Fitting an antibody to a molybdenum ABC transporter substrate-binding protein

How can an antibody cover oily side chains on helices while accommodating the acidic loops beside them? That is the problem posed by this site on the molybdenum ABC transporter substrate-binding protein from Phytoactinopolyspora. Every structure and binding effect here is a model's prediction, not an experimental result.

The target sequence, possibly a single domain: MTRMTRFTALAAAVAIALPLASCGGDADYCDTVQDVMDEYQGFGVDDPADSDGINELASSIEDIADAAPDDIESDWRVTADALRTLADMDDPEVLDPETQQQFEEAQPSFDNISQHVMDECDIDLA

The starting antibody Fv: VH: EVQLVESGGGLVQPGGSLRLSCAASGFFFLLLSMSWVRQAPGKGLEWVANIDPGGGDTYYLDSLKGRFTISRDNAKNSLYLQMNSLRAEDTAVYYCARYLGIFSNALDPWGQGTLVTVSS VL: DIQMTQSPSSLSASVGDRVTITCRASQGINRKLAWYQQKPGKAPKLLLYAADILASGVPSRFSGSGSGTDFTLTISSLQPEDFATYYCQQGYSGKYTFGQGTKVEIK

Predicted starting complex, target first:
């Protein structure tokens, strides 16, 4: 149940200073970010040899995007899309210019995510 | 297994140039920012330069800007440091280091280092 | 640029001692702080990142704390393999800075 019973009148006075509407959805988002961070230790990809590992990380990032607030969701999806493009490469030694440009263009999204997660979740992805 | 192997160090005269290389393996090199860090004999660690995954943004210790250039070739999984106008104070072991992850700015792992000696 | 000040510059301790090393940033860096251990002739090794998260394979006797400007590395019970030099590093901006280092010696 996402709605707090705001008419639990006897308790309402104590919680007035809290950002009621933002914490419920953000708690699920922040928990999801923490779970992925724990599994992938700083969102690293230390199993380099196959695209399956990158696709699994991309899927986990898509789970984060599904839980994300509207103001950061697109940045998470840009990140996942970049990972999917990398995983789809036929030959990792033949990096095409479009894939490299995609990662250059994704850099602002990586930066936005890091700041937003720190601000909203008090999680330092760094 | 993630590995970083530096090469290209050696003895060079003041005013000379060297190009250091770092061969990366065991991870998707394109995903992660990379760093050069140096350590003069008997001294502490000194950060030299960072480069983002795509190579578009580079950052330098202010005193080295204009003399040192960090670059990467993502098709070859290689990081480079071009060092020009070398001085005695540039004598150090130079380490290649990787960002821990996509969002992390902690460095793990580090290479074994390559020694640069600038001496007449 | 963000300056990192470590203290002490060196300390002597016995096996089993609790050791505390501090690191102070010249401005707020949130929790974007890492700690490294370096033994003579070896590359540095990451101990902690994000101020208090243990890197993989690091013994639980190492712990970190702090946020903003003041940070602490603690070794709860010093072991013989812990005699090394320790560095803090800020990663708040694209320009990293290391502390001067703290050498931990056996007494």
């Amino acid at each position: 149940m996402t709605r707090m019973t705001r008419f639990t009148a006897l308790a309402a006075a104590v919680a007035i200073a809290l950002p009621l509407a933002s914490c419920g959805g953000d708690a699920d988002y922040c928990d999801t970010v923490q779970d992925v961070m724990d599994e992938y230790q700083g969102f690293g990809v230390d199993d380099p040899a196959d695209s399956d590992g990158i696709n699994e990380l991309a899927s986990s990032i898509e789970d984060i995007a599904d839980a994300a607030p509207d103001d950061i969701e697109s940045d998470w999806r840009v990140t996942a899309d970049a990972l999917r493009t990398l995983a789809d490469m036929d030959d990792p030694e033949v990096l095409d210019p479009e894939t490299q440009q995609q990662f250059e263009e994704a850099q602002p999204s990586f930066d936005n995510i890091s700041q937003h997660v720190m601000d909203e979740c008090d999680i330092d992805l760094a | 297994e993630v590995q970083l192997v530096e090469s290209g160090g050696g003895l060079v005269q003041p005013g000379g140039s060297l190009r250091l290389s770092c061969a990366a393996s065991g991870f998707f090199f394109l995903l992660l920012s990379m760093s050069w860090v140096r350590q003069a004999p008997g001294k502490g660690l000194e950060w030299v330069a960072n480069i983002d995954p795509g190579g578009g943004d580079t950052y330098y210790l202010d005193s080295l800007k204009g003399r040192f250039t960090i670059s990467r070739d993502n098709a070859k999984n290689s990081l480079y440091l071009q060092m020009n106008s070398l001085r005695a104070e540039d004598t150090a072991v130079y380490y290649c280091a990787r960002y821990l992850g996509i969002f992390s700015n902690a460095l793990d792992p580090w290479g074994q280092g390559t020694l640069v000696t600038v001496s007449s | 640029d963000i300056q990192m000040t470590q203290s002490p510059s060196s300390l002597s301790a016995s096996v089993g001692d609790r050791v505390t090393i501090t690191c102070r940033a010249s401005q707020g860096i949130n929790r974007k702080l890492a700690w490294y251990q370096q033994k003579p002739g070896k590359a540095p090794k990451l101990l902690l990142y994000a101020a208090d998260i243990l890197a993989s394979g690091v013994p639980s006797r190492f712990s970190g704390s702090g946020s903003g400007t003041d940070f602490t590395l603690t070794i709860s019970s010093l072991q013989p393999e812990d005699f090394a030099t320790y560095y803090c590093q800020q990663g708040y901006s694209g320009k990293y800075t290391f502390g001067q280092g703290t050498k931990v010696e056996i007494k």

Numbering is sequential along each chain. Antibody residues are marked heavy or light, and unmarked residues belong to the target. Each mutant is made from and compared with the incumbent, the best design so far.

Problem. Heavy Ile102 in CDR-H3 packs against Phe43, Leu83 and Phe110, and its backbone hydrogen-bonds to that of Phe43. Light Ser56 in CDR-L2 grazes Gln41. What does heavy I102V with light S56F do?

Solution. The predicted effect is negative, and no reliable pose emerges. Valine may underfill the hydrophobic patch, or phenylalanine may crowd the polar edge.

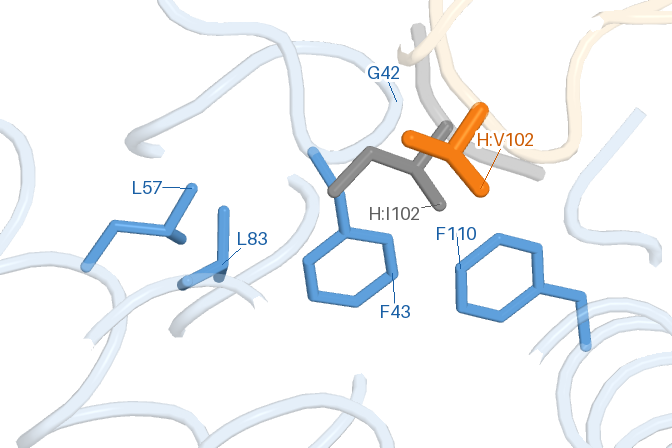
Heavy I102V near Phe43, Leu83 and Phe110, with the old side chain gray, the new one orange and target residues blue. Only one of the repeated predictions is pictured each time, with dashes for its possible hydrogen bonds; the text follows the consensus of the predictions, so the two can differ.

Problem. In CDR-H1, heavy Gly26 brushes Asp46 and Pro48, while heavy Ser33 has no lasting contact. How does heavy G26D/S33T fare?

Solution. The calculation favors it, and it becomes the incumbent. Heavy Asp26 and heavy Val2 pack against Pro48, and heavy Phe27 gains Leu86 and Met89, although heavy Thr33 stays unengaged. Better seating of the loop may outweigh the losses, which include heavy Arg98's salt bridge to Asp46.

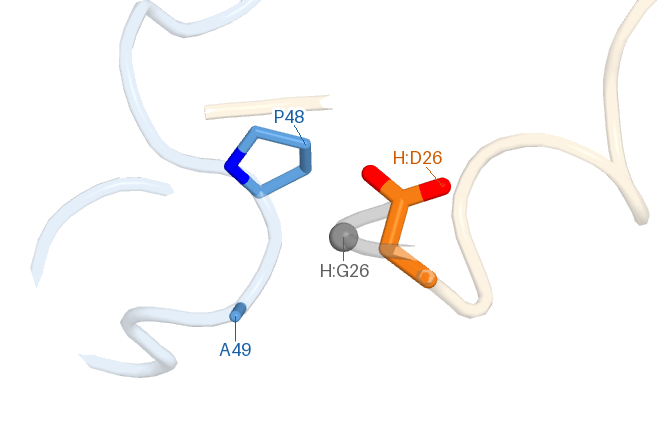
Heavy G26D near Pro48 and Ala49, with the old binder overlaid on the new pose.

Problem. Heavy Leu30 in CDR-H1 lies against Met89, Leu95 and Phe103, and light Ser56 now has a backbone hydrogen bond with Gln41. What follows from heavy L30F with light S56N?

Solution. By the model, this mutant is far less likely to bind, and its placement is uncertain. A rigid ring may not fit where leucine does, though the asparagine could also contribute.

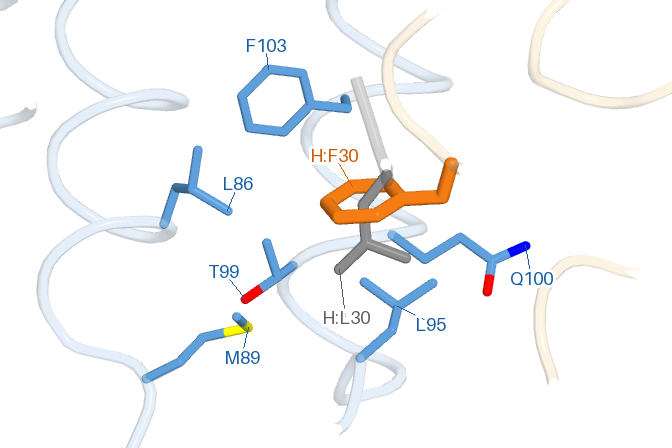
Heavy L30F near Met89, Leu95 and Phe103.

Problem. Consider the same leucine together with heavy Asn105, which skims Ala126 from CDR-H3. What about heavy L30D/N105D?

Solution. It is predicted to be strongly deleterious. The pose shifts, heavy Asp30 keeps only Leu95, and heavy Asp105 makes no stable contact. A carboxylate probably suits the oily patch poorly, and the acidic target may repel both new charges.

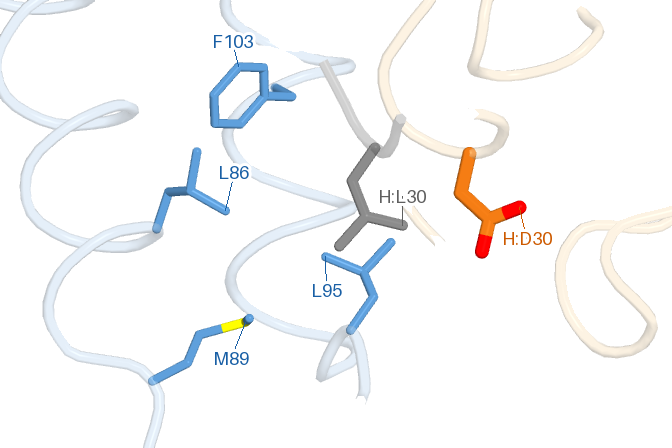
Heavy L30D near Leu86, Met89, Leu95 and Phe103.

Problem. Heavy Leu100 in CDR-H3 and light Tyr49 in the framework both touch Gln41, and the tyrosine hydrogen-bonds to the Gly42 backbone. Light Lys32 in CDR-L1 forms a salt bridge with Asp124. What happens with heavy L100K and light K32V/Y49L?

Solution. The predicted effect is positive, giving a new incumbent. Heavy Lys100 and light Leu49 retain Gln41, light Val32 meets Ala126, and light Ser56 gains a hydrogen bond to Asp46. Exposed salt bridges often contribute little, which may explain why this one is dispensable, but no single mutation can be credited.

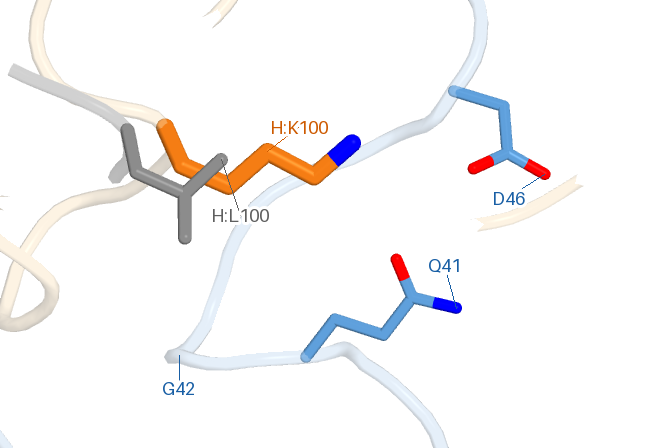
Heavy L100K near Gln41, Gly42 and Asp46.

Problem. Heavy Ile102 still holds Leu83, Phe110 and the Phe43 backbone, whereas light Lys95 in CDR-L3 has no regular partner. How does heavy I102Y with light K95D compare?

Solution. The calculation strongly disfavors it and yields no trustworthy pose. Tyrosine may be too bulky for isoleucine's place, and the charge reversal may be unwelcome near an acidic protein.

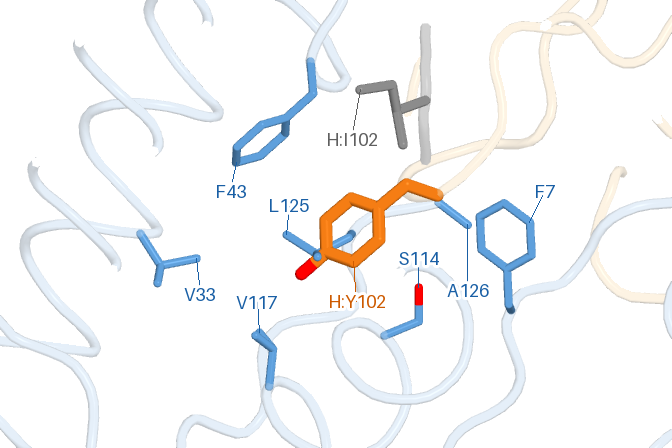
Heavy I102Y overlaid on the earlier design's pose, near Phe43, Ser114, Val117 and Leu125.

Problem. Neither light Gly91 nor light Tyr92 in CDR-L3 steadily touches the target. What is the effect of light G91R/Y92W?

Solution. Binding is much less likely, by the model. Neither new residue engages, yet the pose moves, heavy Leu30 loses Phe103, and heavy Ile102 loses its backbone bond. The added bulk may disturb neighboring loops.

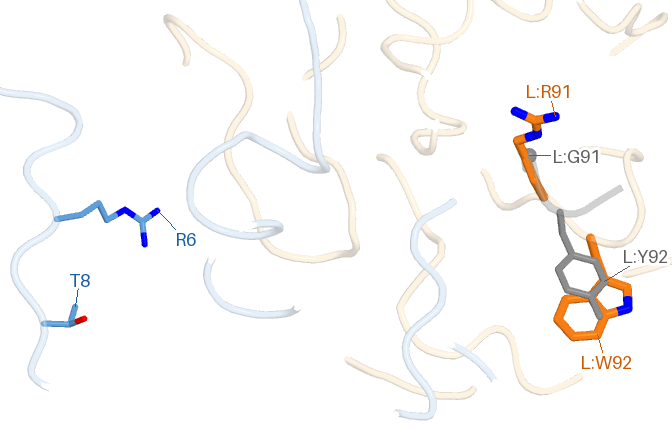
Light G91R/Y92W near Arg6 and Thr8.

Problem. Heavy Asp57 in CDR-H2 and heavy Tyr99 in CDR-H3 lack stable contacts, while light Ser56 hydrogen-bonds to Gln41 and Asp46. Where does heavy D57Q/Y99D with light S56T lead?

Solution. The predicted effect is sharply negative. Light Thr56 keeps Gln41 but loses Asp46, and the other new residues remain unengaged. The pose shifts and heavy Ile102's backbone bond disappears, perhaps because CDR-H3 is reshaped.

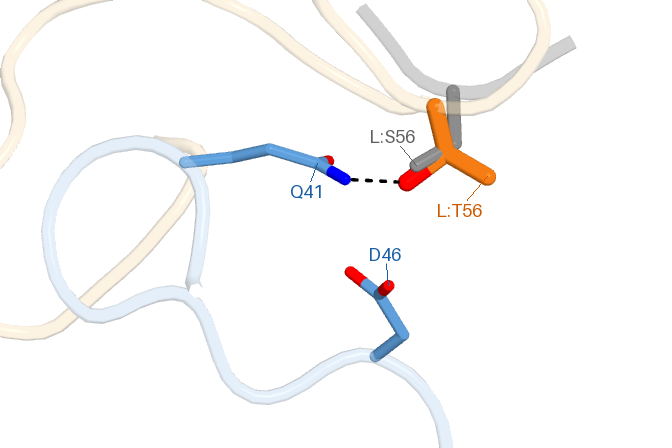
Light S56T near Gln41 and Asp46.

Problem. Heavy Phe103 in CDR-H3 sits among Phe43, Trp76, Phe110, Ile113 and Leu125, with a backbone hydrogen bond to Gly42. Light Gly94 in CDR-L3 has no consistent contact. What of heavy F103G with light G94M?

Solution. This mutant is predicted to be highly deleterious, with no dependable pose. Removing the ring presumably empties a hydrophobic pocket, though the methionine's share is unknown.

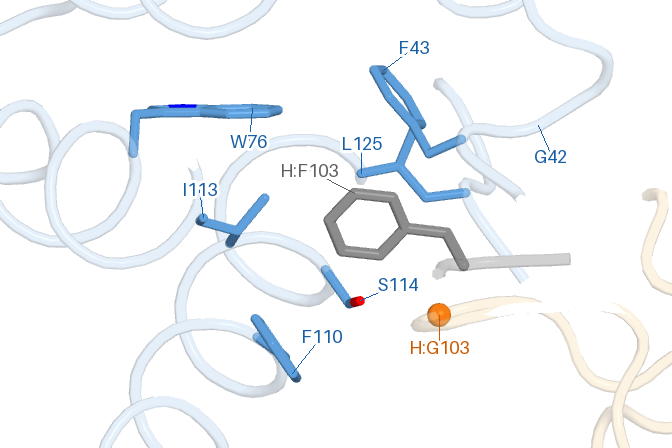
Heavy F103G near Phe43, Trp76, Phe110, Ile113 and Leu125.

Problem. Heavy Lys100 rests on Gln41, heavy Asn105 grazes Ala126, and light Tyr96 in CDR-L3 has no steady partner. What does heavy K100S/N105H with light Y96I bring?

Solution. It is heavily disfavored by the calculation, which cannot place it confidently. Serine may be too short to cover Gln41, or the other mutations may unsettle the loops.

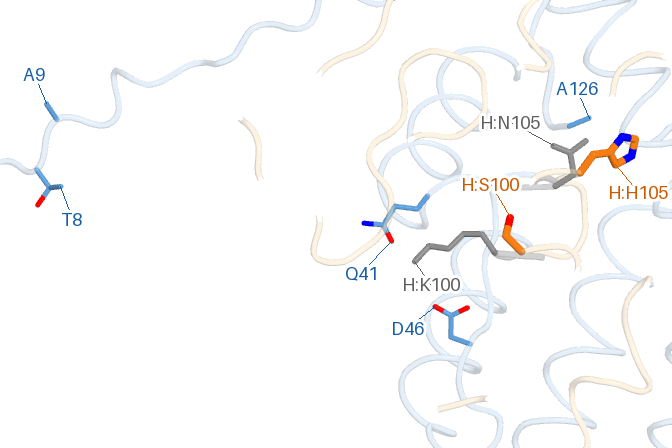
Heavy K100S/N105H near Gln41, Asp46 and Ala126.

Problem. Heavy Asp26 packs against Pro48 and Ala49, and heavy Asp57 remains unengaged. How does heavy D26I/D57L perform?

Solution. The model makes it far less likely to bind. In a different pose, heavy Ile26 has no lasting contact and heavy Leu57 finds Leu95. The new oily surface may encourage a poorer arrangement.

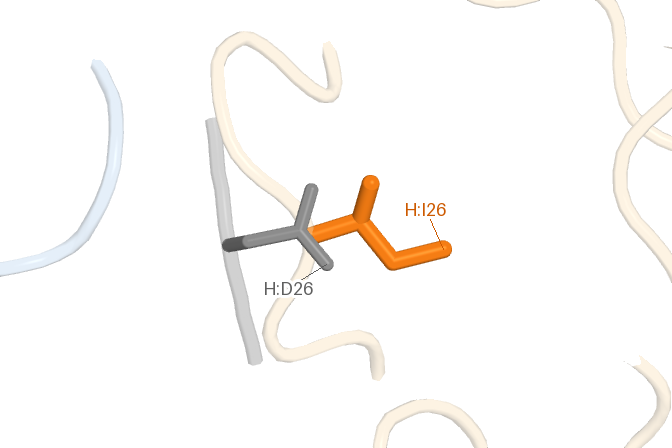
Heavy D26I, with the old binder overlaid on the new pose and no target residue close enough to draw.

Problem. Heavy Leu31 in CDR-H1 touches Leu86 and Phe103, and heavy Gly101 in CDR-H3 lightly brushes Gly42, Phe43 and Gly44. What results from heavy L31M/G101E?

Solution. The predicted effect is strongly negative, and the pose is unresolved. Methionine is a mild substitution, so the likelier cause is glutamate crowding the target's loop.

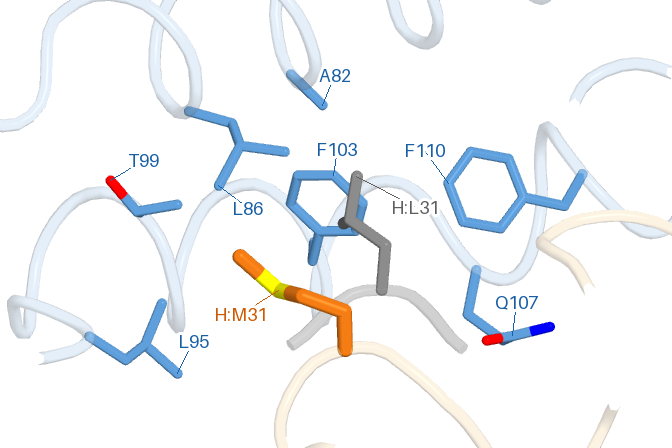
Heavy L31M near Leu86, Phe103 and Phe110.

Problem. Heavy Tyr99 still has no stable contact, and heavy Asn105 only just reaches Ala126. What about heavy Y99H/N105T?

Solution. The pair is predicted to be beneficial and takes over as incumbent. Heavy Thr105 packs against Ala126 and light Asn30 against Asp124, while heavy His99 stays unengaged. Threonine's methyl group may suit the small alanine, although histidine could help indirectly.

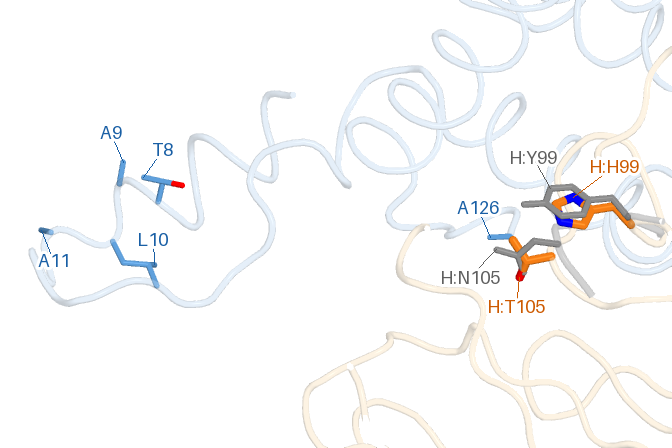
Heavy Y99H/N105T near Ala126 and the stretch from Thr8 to Ala11.

Problem. Heavy Leu31 now contacts Phe103, and light Asn30 in CDR-L1 hydrogen-bonds to Asp124. What does heavy L31F with light N30G change?

Solution. It is predicted to be roughly neutral, so the incumbent stays. Heavy Phe31 reaches Ala82, Leu83, Leu86, Phe103 and Phe110, but light Gly30 lets go of Asp124. Broader packing and the lost bond may cancel.

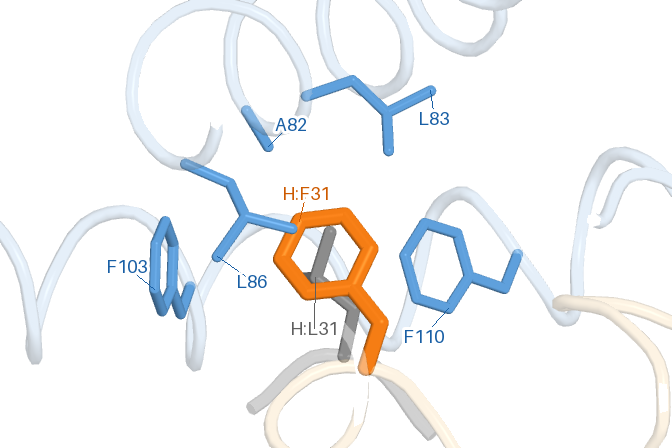
Heavy L31F near Ala82, Leu83, Leu86, Phe103 and Phe110.

Problem. Light Ile53 in CDR-L2 leans on Gln41, and light Tyr92 now grazes Asp124. How does light I53L/Y92Q fare?

Solution. The calculation disfavors it. Light Leu53 trades Gln41 for Met37 and Asp38, light Gln92 still only brushes Asp124, and light Asn30 stops packing there. These small rearrangements may loosen the interface's edge.

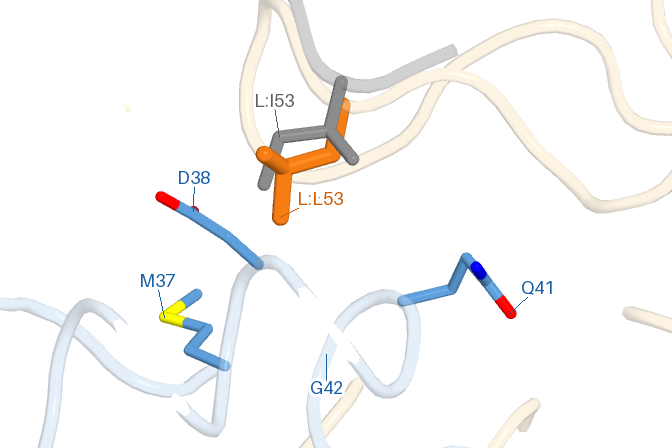
Light I53L near Met37, Asp38 and Gln41.

Problem. Heavy Phe28 in CDR-H1 covers Gly44, Val45, Pro48, Leu83 and Leu86. Heavy Leu31 touches Phe103, and heavy Ile102 holds Leu83, Phe110 and the Phe43 backbone. What follows from heavy F28Y/L31Y/I102G?

Solution. It is much less likely to bind, according to the model. Heavy Tyr31 adds Leu86, Thr99 and Gln100, but heavy Tyr28 loses Gly44 and Leu83, and heavy Gly102 merely skims Phe43. Peripheral gains apparently cannot replace central packing.

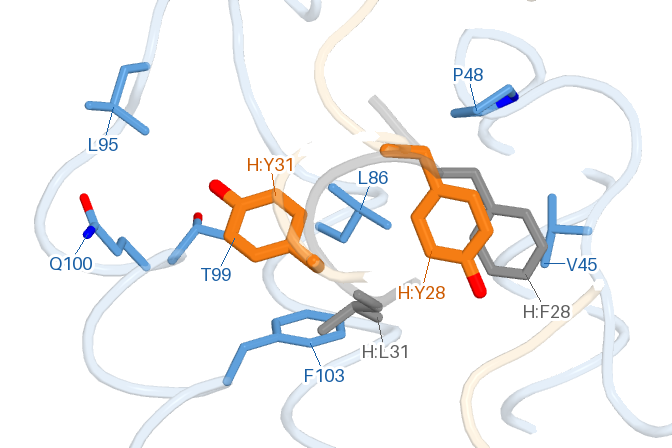
Heavy F28Y/L31Y near Val45, Pro48, Leu86 and Phe103.

Problem. Heavy Asp26 lies against Pro48, and heavy Ser104 in CDR-H3 against Gly42. What does heavy D26Y/S104L do?

Solution. The predicted effect is markedly negative. Heavy Tyr26 adds Pro92 and Glu93, and heavy Leu104 keeps Gly42, but the pose shifts and heavy Val2 leaves Pro48. Either larger side chain may displace the antibody.

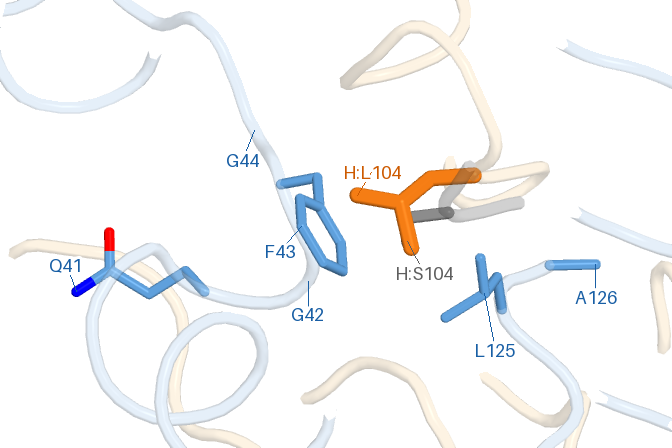
Heavy S104L near Gly42, Phe43, Leu125 and Ala126.

The best design overall carries heavy G26D/S33T/Y99H/L100K/N105T and light K32V/Y49L. The model rates it far more likely to bind than the start and is confident of its interface.

Its sequence: VH: EVQLVESGGGLVQPGGSLRLSCAASDFFFLLLTMSWVRQAPGKGLEWVANIDPGGGDTYYLDSLKGRFTISRDNAKNSLYLQMNSLRAEDTAVYYCARHKGIFSTALDPWGQGTLVTVSS VL: DIQMTQSPSSLSASVGDRVTITCRASQGINRVLAWYQQKPGKAPKLLLLAADILASGVPSRFSGSGSGTDFTLTISSLQPEDFATYYCQQGYSGKYTFGQGTKVEIK

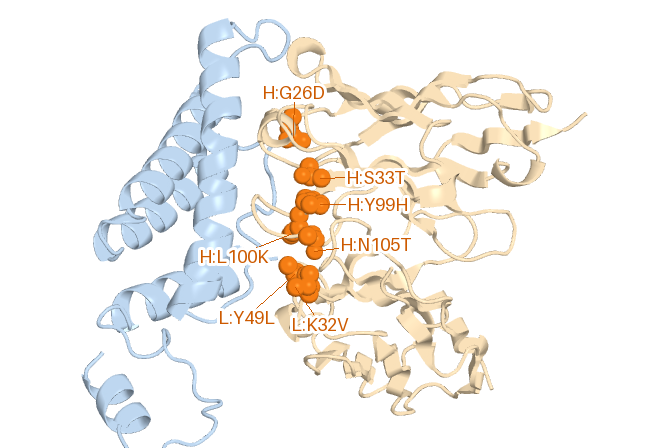
The final complex, with the target pale blue, the binder pale orange and side chains that differ from the start as orange spheres.

What does this target want? Since mutations were always combined, preferences at single positions remain inferences. The predictions favor a hydrophobic center, with heavy Phe103 in the Phe43, Trp76 and Phe110 pocket and heavy Ile102 beside it, hydrogen-bonded to the Phe43 backbone. Heavy Phe27, Phe28, Leu30 and Leu31 spread nonpolar contact across Pro48, Leu86, Met89, Leu95 and target Phe103, with room apparently available for phenylalanine at heavy 31.

At the edges, the predictions favor modest side chains: heavy Asp26 at Pro48, heavy Thr105 and light Val32 at Ala126, and light Leu49 and Ile53 at Gln41. Neutral polar groups, light Asn30 and Ser56, serve Asp124 and Asp46 without salt bridges. The calculations argue against resizing heavy 102, removing the ring at heavy 103, placing a ring or charge at heavy 30, and enlarging heavy Gly101, heavy Ser104 or light Gly91, as well as against extra contacts that come at the expense of the central fit.